# Interface swaps in a nanobody against ribosomal protein L7/L12

The target was 50S ribosomal protein L7/L12 from Eubacteriales.

Target sequence: MNDFSNYLHGQITRKKIEKGIEMLRNESAAELRKKLQSVNIDEALKKLDEYDKNRLRELGINISEYRNRITEADIQKIYQVLGRDGEKVIRKLRELLR

Starting nanobody: QVQLVESGGGLVQAGGSLRLSCAASGRISGTLDMGWYRQAPGKQRELVAAILSDDDTFYGDFVKGRFTISRGNAKNTVYLQMNSLSVEDTAVYYCAAGSGDGILFLLLGPDIFQYWGQGTQVTVSS

Backbone model:
Amino acid sequence: MNDFSNYLHGQITRKKIEKGIEMLRNESAAELRKKLQSVNIDEALKKLDEYDKNRLRELGINISEYRNRITEADIQKIYQVLGRDGEKVIRKLRELLR
Amino acid sequence: QVQLVESGGGLVQAGGSLRLSCAASGRISGTLDMGWYRQAPGKQRELVAAILSDDDTFYGDFVKGRFTISRGNAKNTVYLQMNSLSVEDTAVYYCAAGSGDGILFLLLGPDIFQYWGQGTQVTVSS
Repeated sequence: MNDFSNYLHGQITRKKIEKGIEMLRNESAAELRKKLQSVNIDEALKKLDEYDKNRLRELGINISEYRNRITEADIQKIYQVLGRDGEKVIRKLRELLR
Repeated sequence: QVQLVESGGGLVQAGGSLRLSCAASGRISGTLDMGWYRQAPGKQRELVAAILSDDDTFYGDFVKGRFTISRGNAKNTVYLQMNSLSVEDTAVYYCAAGSGDGILFLLLGPDIFQYWGQGTQVTVSS
């Protein structure tokens, strides 16, 4: 992936992250669970483990910018949506935001 | 679980136009983010255009102005109108798609697109 492609991907990625946070806050847990019905959660969690701060930086994402934007209420919403699988997501999210 | 079918590729003379189409099917929840990449022999795959679920559009620097991405009447069909084609536009063009739902993006990681078509050849002759 060349340098201008990384910049463009970064712009799109930042917008998708912002939309994700907004959706987490604005939609009910039941609506979010419906959207996740077609997702293989175990496979998604495996892919999440492959990402670290360096991979995000390669995509032009400074994940530390989100440290103060993701709240404990957002964390609780993830638990409501994913149940026990949410523990893995939250652990990874806290690791990336450290 | 999402299938993408490209069409509209082919042989065209320099200065000409082509319209690529991509239709998504399968287990789809809502409107997808979709885009077009291309790869010429010996070159890296590069983003040509993207249209997100809220209809925001993005273009690679060198194709802006000549190409237009648009969404069809069916929610998960997109087009790439390619005008003023030159030999340097010769490549395999790939349709790509990803969830337009932001919560899925948070779970699936920062990759913009999760699904890819098999590609359609565009050949521009001088």

All structures and binding effects described here were computed, and none were measured.

## 1. F58→E and D101→N

The F58→E, D101→N mutant was expected to bind about as well as the starting nanobody, which remained the working design. In CDR2, E58 traded the ring's contact with target L8 for a salt bridge to target K15, while binder D54 lost its own bridge to that lysine. In CDR3, N101 still touched target K35, without the charge pairing. Gains and losses may have cancelled.

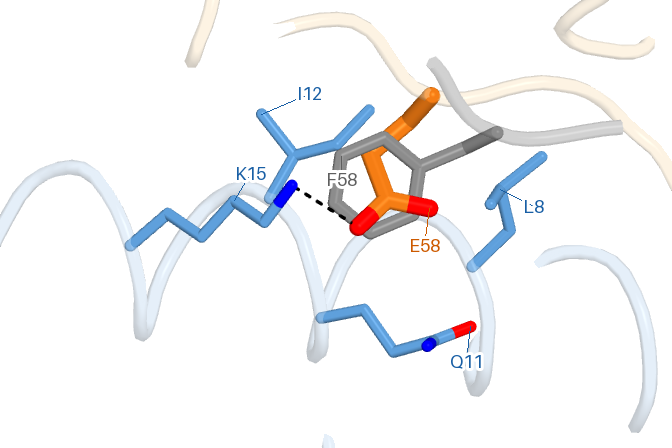
F58→E beside target L8, Q11, I12 and K15, with the old side chain gray, the new one orange and target residues blue. Here and below, any dashes link polar atoms that lie close in one sampled model; the text counts only contacts that most of the models share.

## 2. S53→D and L107→F

With S53→D and L107→F in the binder, predicted affinity held, and neither swap was kept. CDR2's D53 turned a hydrogen bond with target K19 into a salt bridge. CDR3's F107 met the same hydrophobic target residues as leucine, L36, L82 and V89, so the ring found no new partner. Framework Y37 and L47 lost touch with target H9.

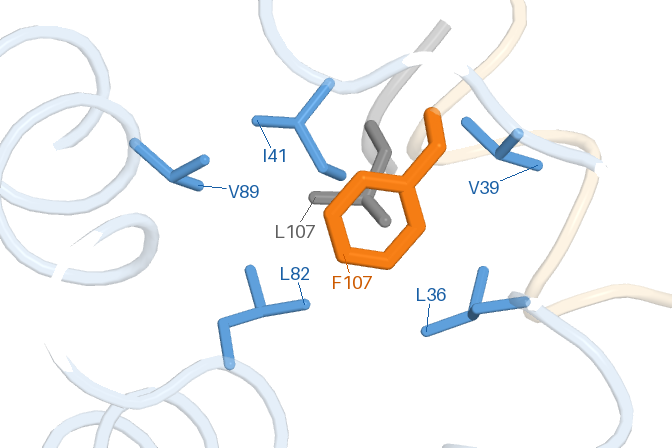
L107→F among target L36, V39, I41, L82 and V89.

## 3. D56→L and S99→G

The D56→L, S99→G variant showed essentially unchanged binding in the prediction and was set aside. CDR2's L56 still lay against target K15 but could not pair with its charge, and CDR3's G99 lost the backbone hydrogen bond to target K16. New hydrophobic contacts from binder I103 and L104 to target I78 and L82 may have compensated.

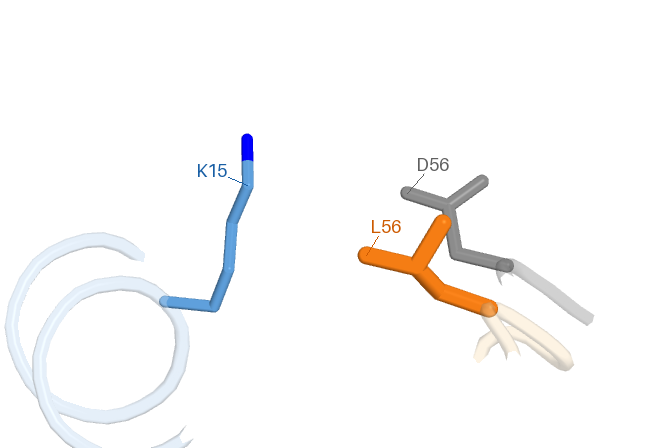
D56→L next to target K15.

## 4. L108→W and D111→Q

Next came L108→W and D111→Q, giving a binder modelled as about as tight as the working design, which stayed. Both CDR3 side chains switched to target K47: W108 left target A44, and Q111 gave up target Y51 and a salt bridge to target R55. That charge pair therefore looked replaceable.

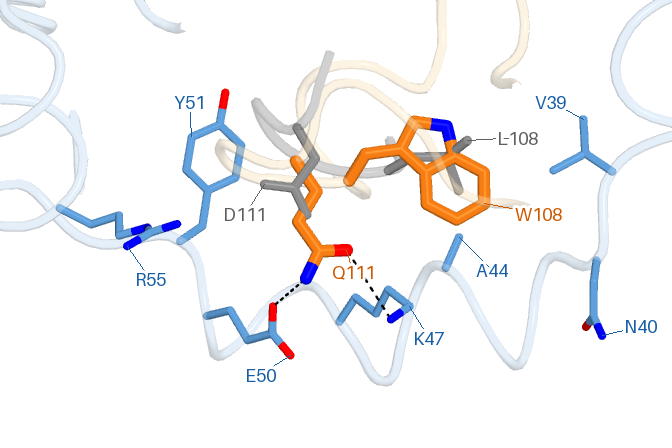
L108→W and D111→Q near target A44, K47, Y51 and R55.

## 5. D101→N and I112→L

The computed effect of D101→N and I112→L on binding was neutral, so this CDR3 pair was not adopted. N101 lost the salt bridge to target K35 but reached target L36. The differently branched L112 kept isoleucine's contacts with target H9, I12 and K16 and added T13. Elsewhere, binder S99 lost its backbone hydrogen bond to target K16.

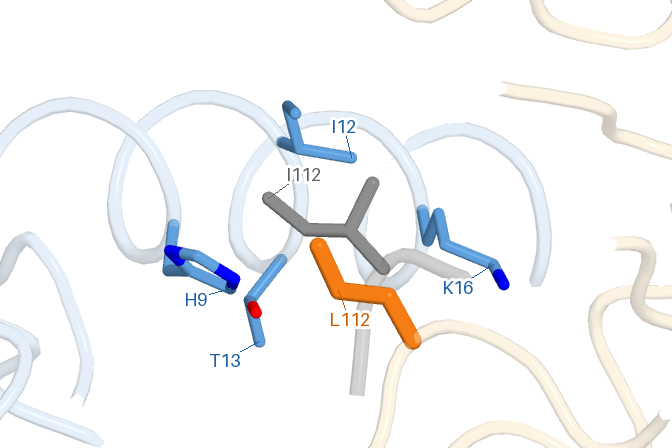
I112→L beside target H9, I12, T13 and K16.

## 6. R27→N and Y59→V

R27→N with Y59→V was flagged as a predicted no-op for affinity, leaving the working design in place. Shortening CDR1's R27 removed its contact with target S38, while CDR2 position 59 only grazed target L8 with either side chain. Neither position seemed to carry much of the interface.

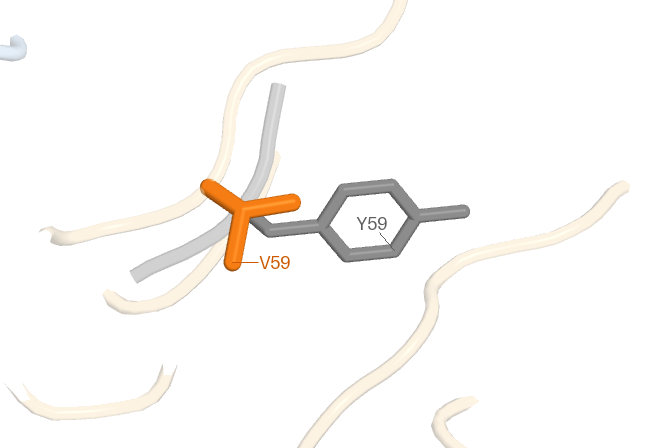
Y59→V, with no target residue close enough to draw.

## 7. S99→Y and D111→F

The S99→Y, D111→F mutant was predicted to bind much as the working design did and was not retained. Y99 kept the hydrogen bond to target K16, which used the binder's backbone, and added contact with target V39. F111 gave up aspartate's polar bonds to target Y51 and R55, again suggesting that they were dispensable.

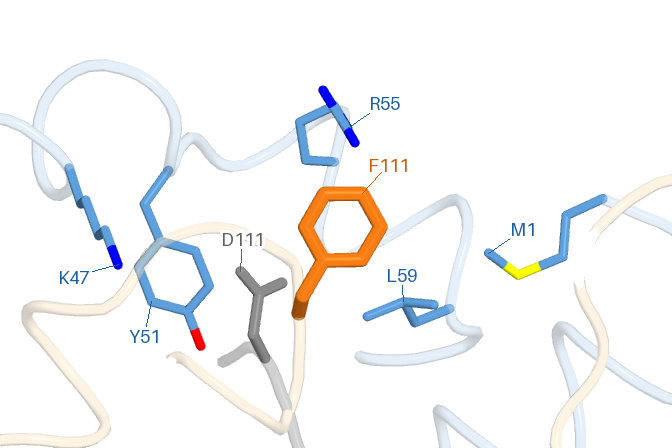
D111→F near target K47, Y51, R55 and L59.

## 8. P110→G and I112→L

When P110→G and I112→L went into CDR3, modelled affinity stayed level, and the working design stood. Removing the proline ring left only a glancing contact with target Y51 and none with target L56, and binder D111 lost its hydrogen bond to that tyrosine. L112 again reached target T13, with no net benefit for the pair.

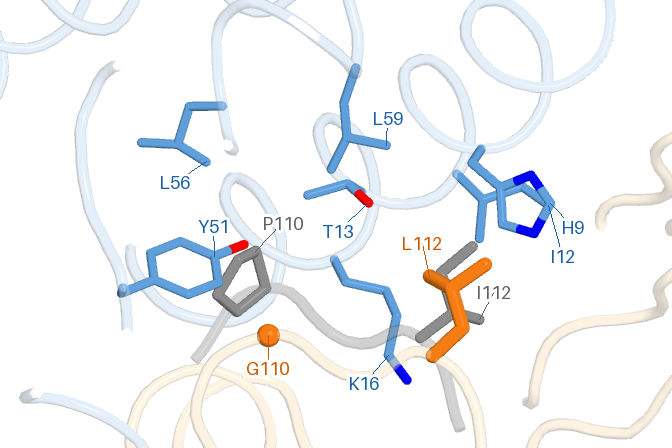
I112→L and P110→G with target H9, I12, T13, Y51 and L56.

## 9. L52→F and F58→P

The L52→F, F58→P variant showed poorer predicted binding and was dropped. Both CDR2 residues still touched target I12, but F52 lost target K15 and P58 lost target L8, with nothing gained elsewhere. Thinner coverage of this helix may explain the decline. Proline can also disturb a β-strand, though neither swap was tested alone.

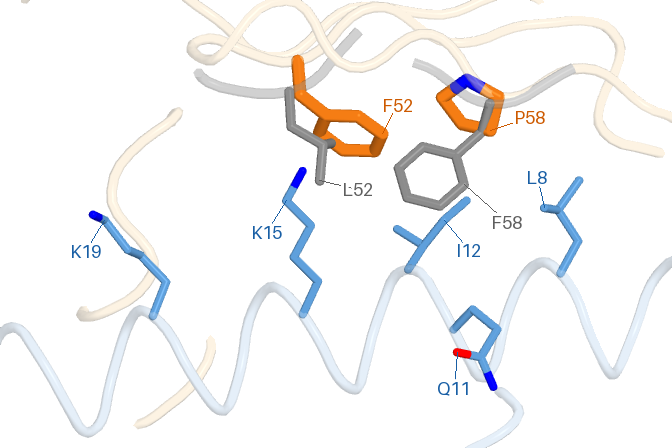
L52→F and F58→P facing target L8, Q11, I12, K15 and K19.

## 10. F58→L and D101→L

F58→L and D101→L gave a binder computed to be about as tight as the working design, which was kept. L58 preserved the contacts with target L8 and I12 and added Q11, suggesting that an aromatic ring was not required. L101 lay against target M23 and K35 as aspartate had, minus the salt bridge.

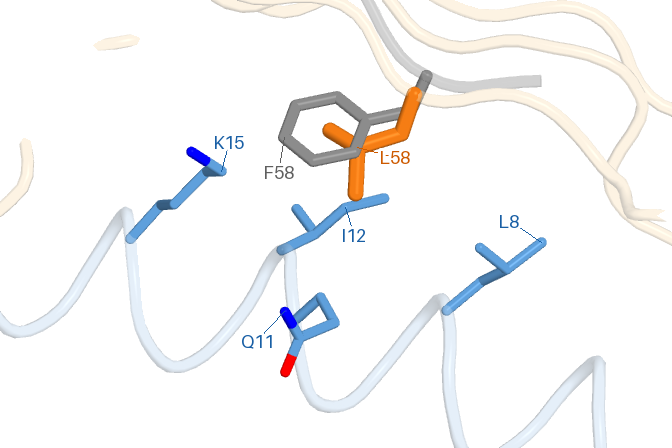
F58→L against target L8, Q11, I12 and K15.

## 11. D33→Q and L107→M

The predicted effect of D33→Q and L107→M was negative, and both were discarded. CDR1's neutral Q33 touched target K16 but could not form aspartate's salt bridge. M107 left the target's hydrophobic L36, L82 and V89 patch, and its backbone hydrogen-bonded to target K16 instead. The whole binding pose shifted, so the lost charge pair, the vacated patch or both could have been responsible.

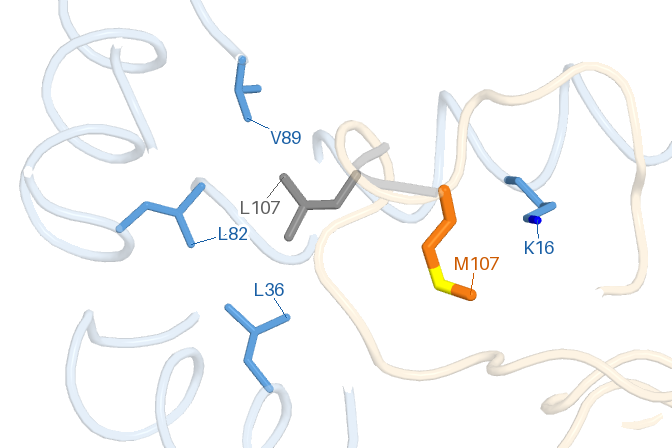
L107→M with target K16, L36, L82 and V89.

## 12. F105→T and L106→W

The flag on F105→T with L106→W was no expected change in affinity, so neither carried forward. In CDR3, the small T105 lost the ring's contacts with target T13, K16 and I17. The bulky W106 left target G20 and only brushed I17. The contacts did not explain why these losses were tolerated.

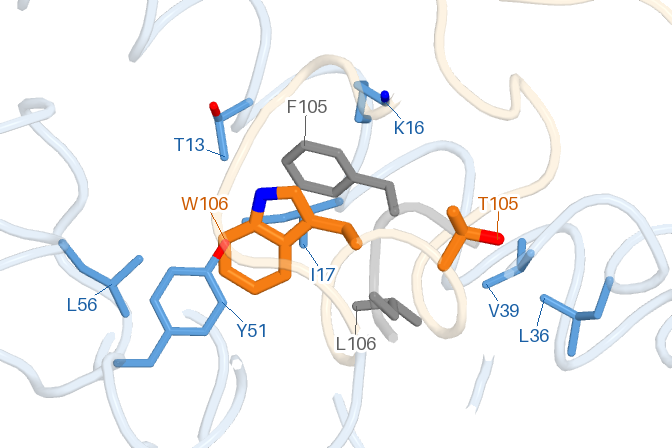
L106→W and F105→T around target T13, K16, I17 and V39.

## 13. Y59→L and F105→A

The Y59→L, F105→A mutant was expected to bind about as avidly as the working design and did not replace it. L59 remained peripheral, and A105 retained only target K16 from the ring's former partners. Binder F58 and P110 picked up target K15 and I61, respectively, perhaps offsetting the smaller side chain.

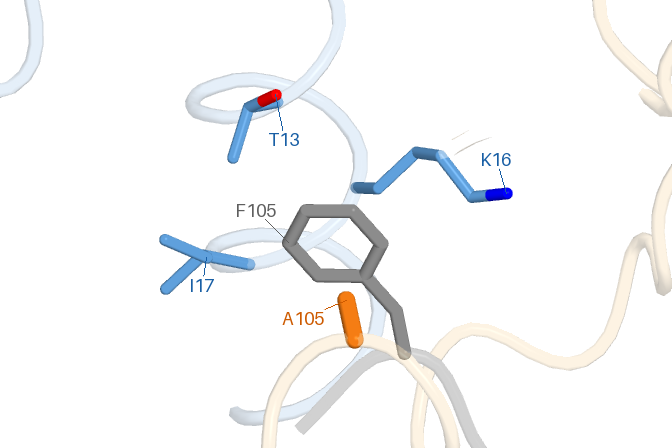
F105→A beside target T13, K16 and I17.

## 14. D101→S and F105→L

Putting D101→S and F105→L into the binder left computed affinity about the same, and the working design unchanged. S101 lost the salt bridge to target K35 and L105 had no lasting target partner, while binder D111 gained a bridge to target K47. Despite its broad contacts, F105 again appeared replaceable.

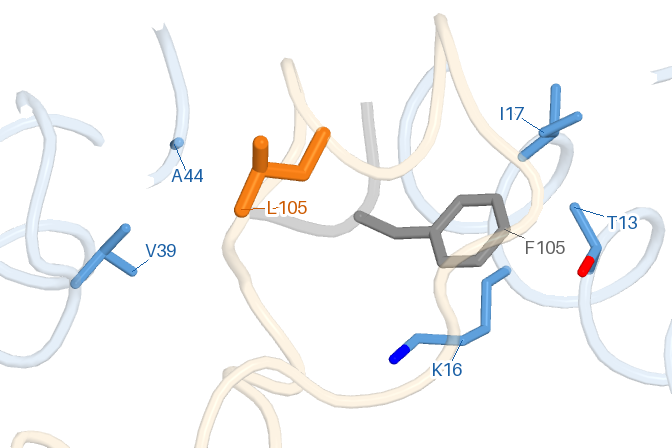
F105→L with target T13, K16, I17, V39 and A44.

## 15. G102→P and I112→L

The G102→P, I112→L variant showed better predicted binding and became the working design. CDR3's G102 had only skimmed the target helix, whereas P102 rested against target K19 and M23. L112 added target T13 but lost the backbone hydrogen bond to target K16.

Proline supplies nonpolar surface and restricts the backbone, so it may have steadied the loop against the helix. Since I112→L had appeared in neutral variants 5 and 8, proline was the likelier contributor, although it was never tested alone.

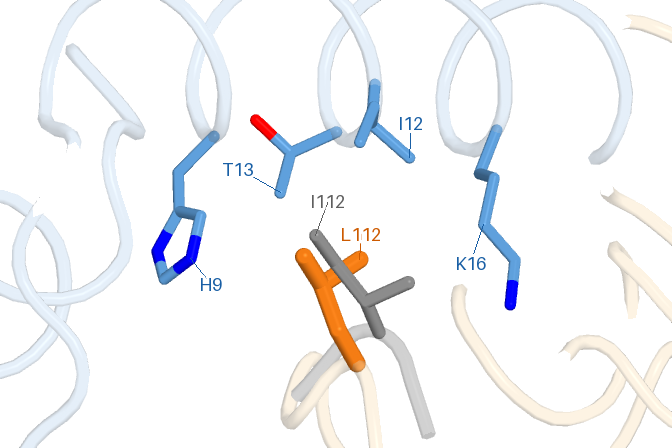
I112→L facing target H9, I12, T13 and K16.

## 16. D101→N and P110→G

Evaluated on top of P102 and L112, D101→N and P110→G gave a binder predicted to be far tighter, which became the new working design. N101 exchanged the salt bridge with target K35 for a hydrogen bond to that residue's backbone; unlike a carboxylate, an amide can donate to a carbonyl. G110 gave up target Y51, L56 and I61, while binder F105 gained a backbone hydrogen bond to target Y51 and binder P102 reached target G20.

Both swaps had appeared in neutral variants that still carried G102. Plausibly, flexibility at 110 helped the loop settle once 102 was rigid, but the credit could not be divided.

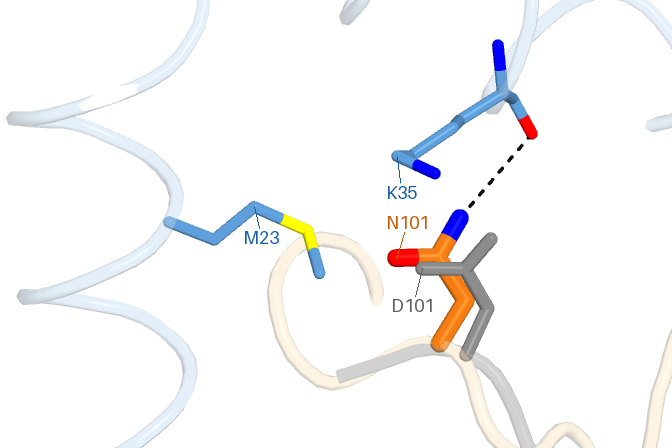
D101→N beside target M23 and K35.

## 17. L106→H and L108→G

The L106→H, L108→G mutant was predicted to bind far less avidly than the working design and was rejected. L106 had covered target G20 and I21, whereas H106 hydrogen-bonded to target Y51 and the backbone of target K16 and I17. G108 lost target A44, and framework Y37 and L47 lost target H9.

Small residues such as glycine and alanine leave room on a helix for a leucine to nestle in. The histidine's polar bonds apparently could not make up for the nonpolar contact lost across both positions.

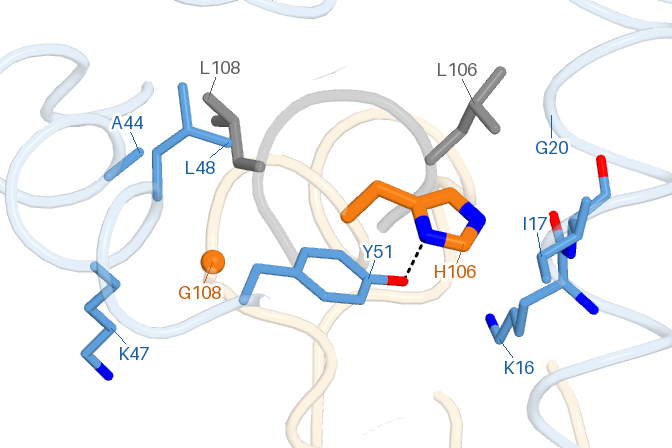
L106→H and L108→G among target K16, I17, G20, A44 and Y51.

## 18. P102→A and L112→W

P102→A with L112→W was flagged for a predicted affinity loss, so the working design stayed. A102 kept target K19 but lost G20 and M23. W112 hydrogen-bonded to target T13 and reached target L59, at the expense of target H9 and I12. The result fitted a useful role for proline, although an oversized residue at 112 could also explain it.

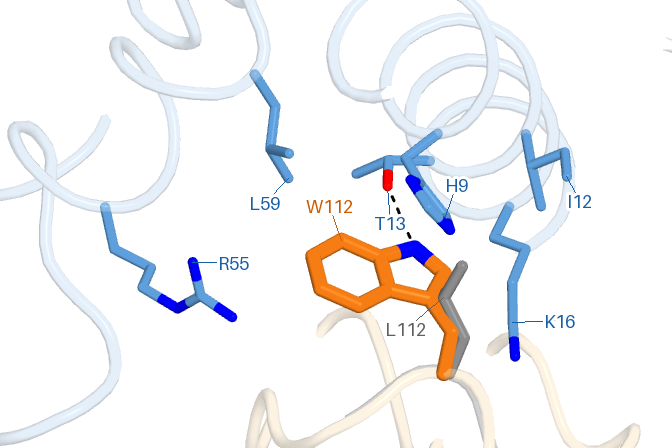
L112→W near target H9, I12, T13 and L59.

## 19. F58→Y and L112→I

The F58→Y, L112→I mutant was expected to bind about as well as the working design and was not adopted. Y58 stayed on target Q11 and I12, exchanging K15 for L8. Restoring isoleucine at 112 removed the contact with target T13, suggesting that this contact had mattered little in variant 15.

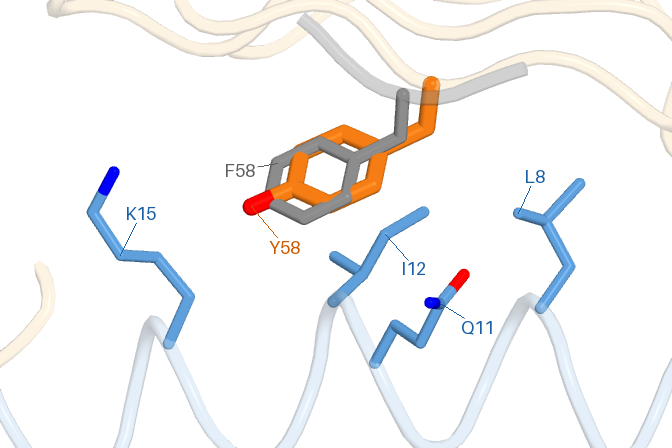
F58→Y beside target L8, Q11, I12 and K15.

## The final design and what the target wants

The best design was variant 16, carrying D101→N, G102→P, P110→G and I112→L, all in CDR3. It was predicted to bind far better than the start, with a confidently modelled interface. Positions were numbered sequentially along each chain, not by an antibody scheme.

Final nanobody: QVQLVESGGGLVQAGGSLRLSCAASGRISGTLDMGWYRQAPGKQRELVAAILSDDDTFYGDFVKGRFTISRGNAKNTVYLQMNSLSVEDTAVYYCAAGSGNPILFLLLGGDLFQYWGQGTQVTVSS

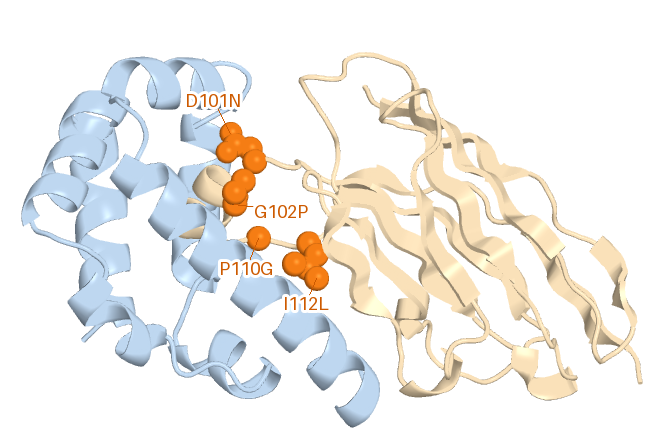
The final complex, with the target pale blue, the binder pale orange and the changed side chains as orange spheres.

The predictions favored a largely hydrophobic CDR3 spread across the target's helices. Binder I103 met target M23 and L24, L104 met target L36 and V39, L106 met target G20 and I21, L107 met target I78 and V89, and L108 met target A44. Around that stretch, the preferred combination was an amide at 101, proline at 102 and glycine at 110, with leucine or isoleucine at 112.

Outside CDR3, the favored design covered target H9 with Y37 and L47, and target I12 with L52 and F58, though position 58 accepted several side chains. Its acidic D33, D54 and D56 paired with the target's cluster of K15, K16 and K19.

The predictions argued against histidine at 106 with glycine at 108 most strongly, and also against D33→Q with L107→M, L52→F with F58→P, and P102→A with L112→W. Variants that introduced acidic residues or larger aromatic rings brought no predicted gain; the improvements appeared to come from how CDR3 fitted against the helices.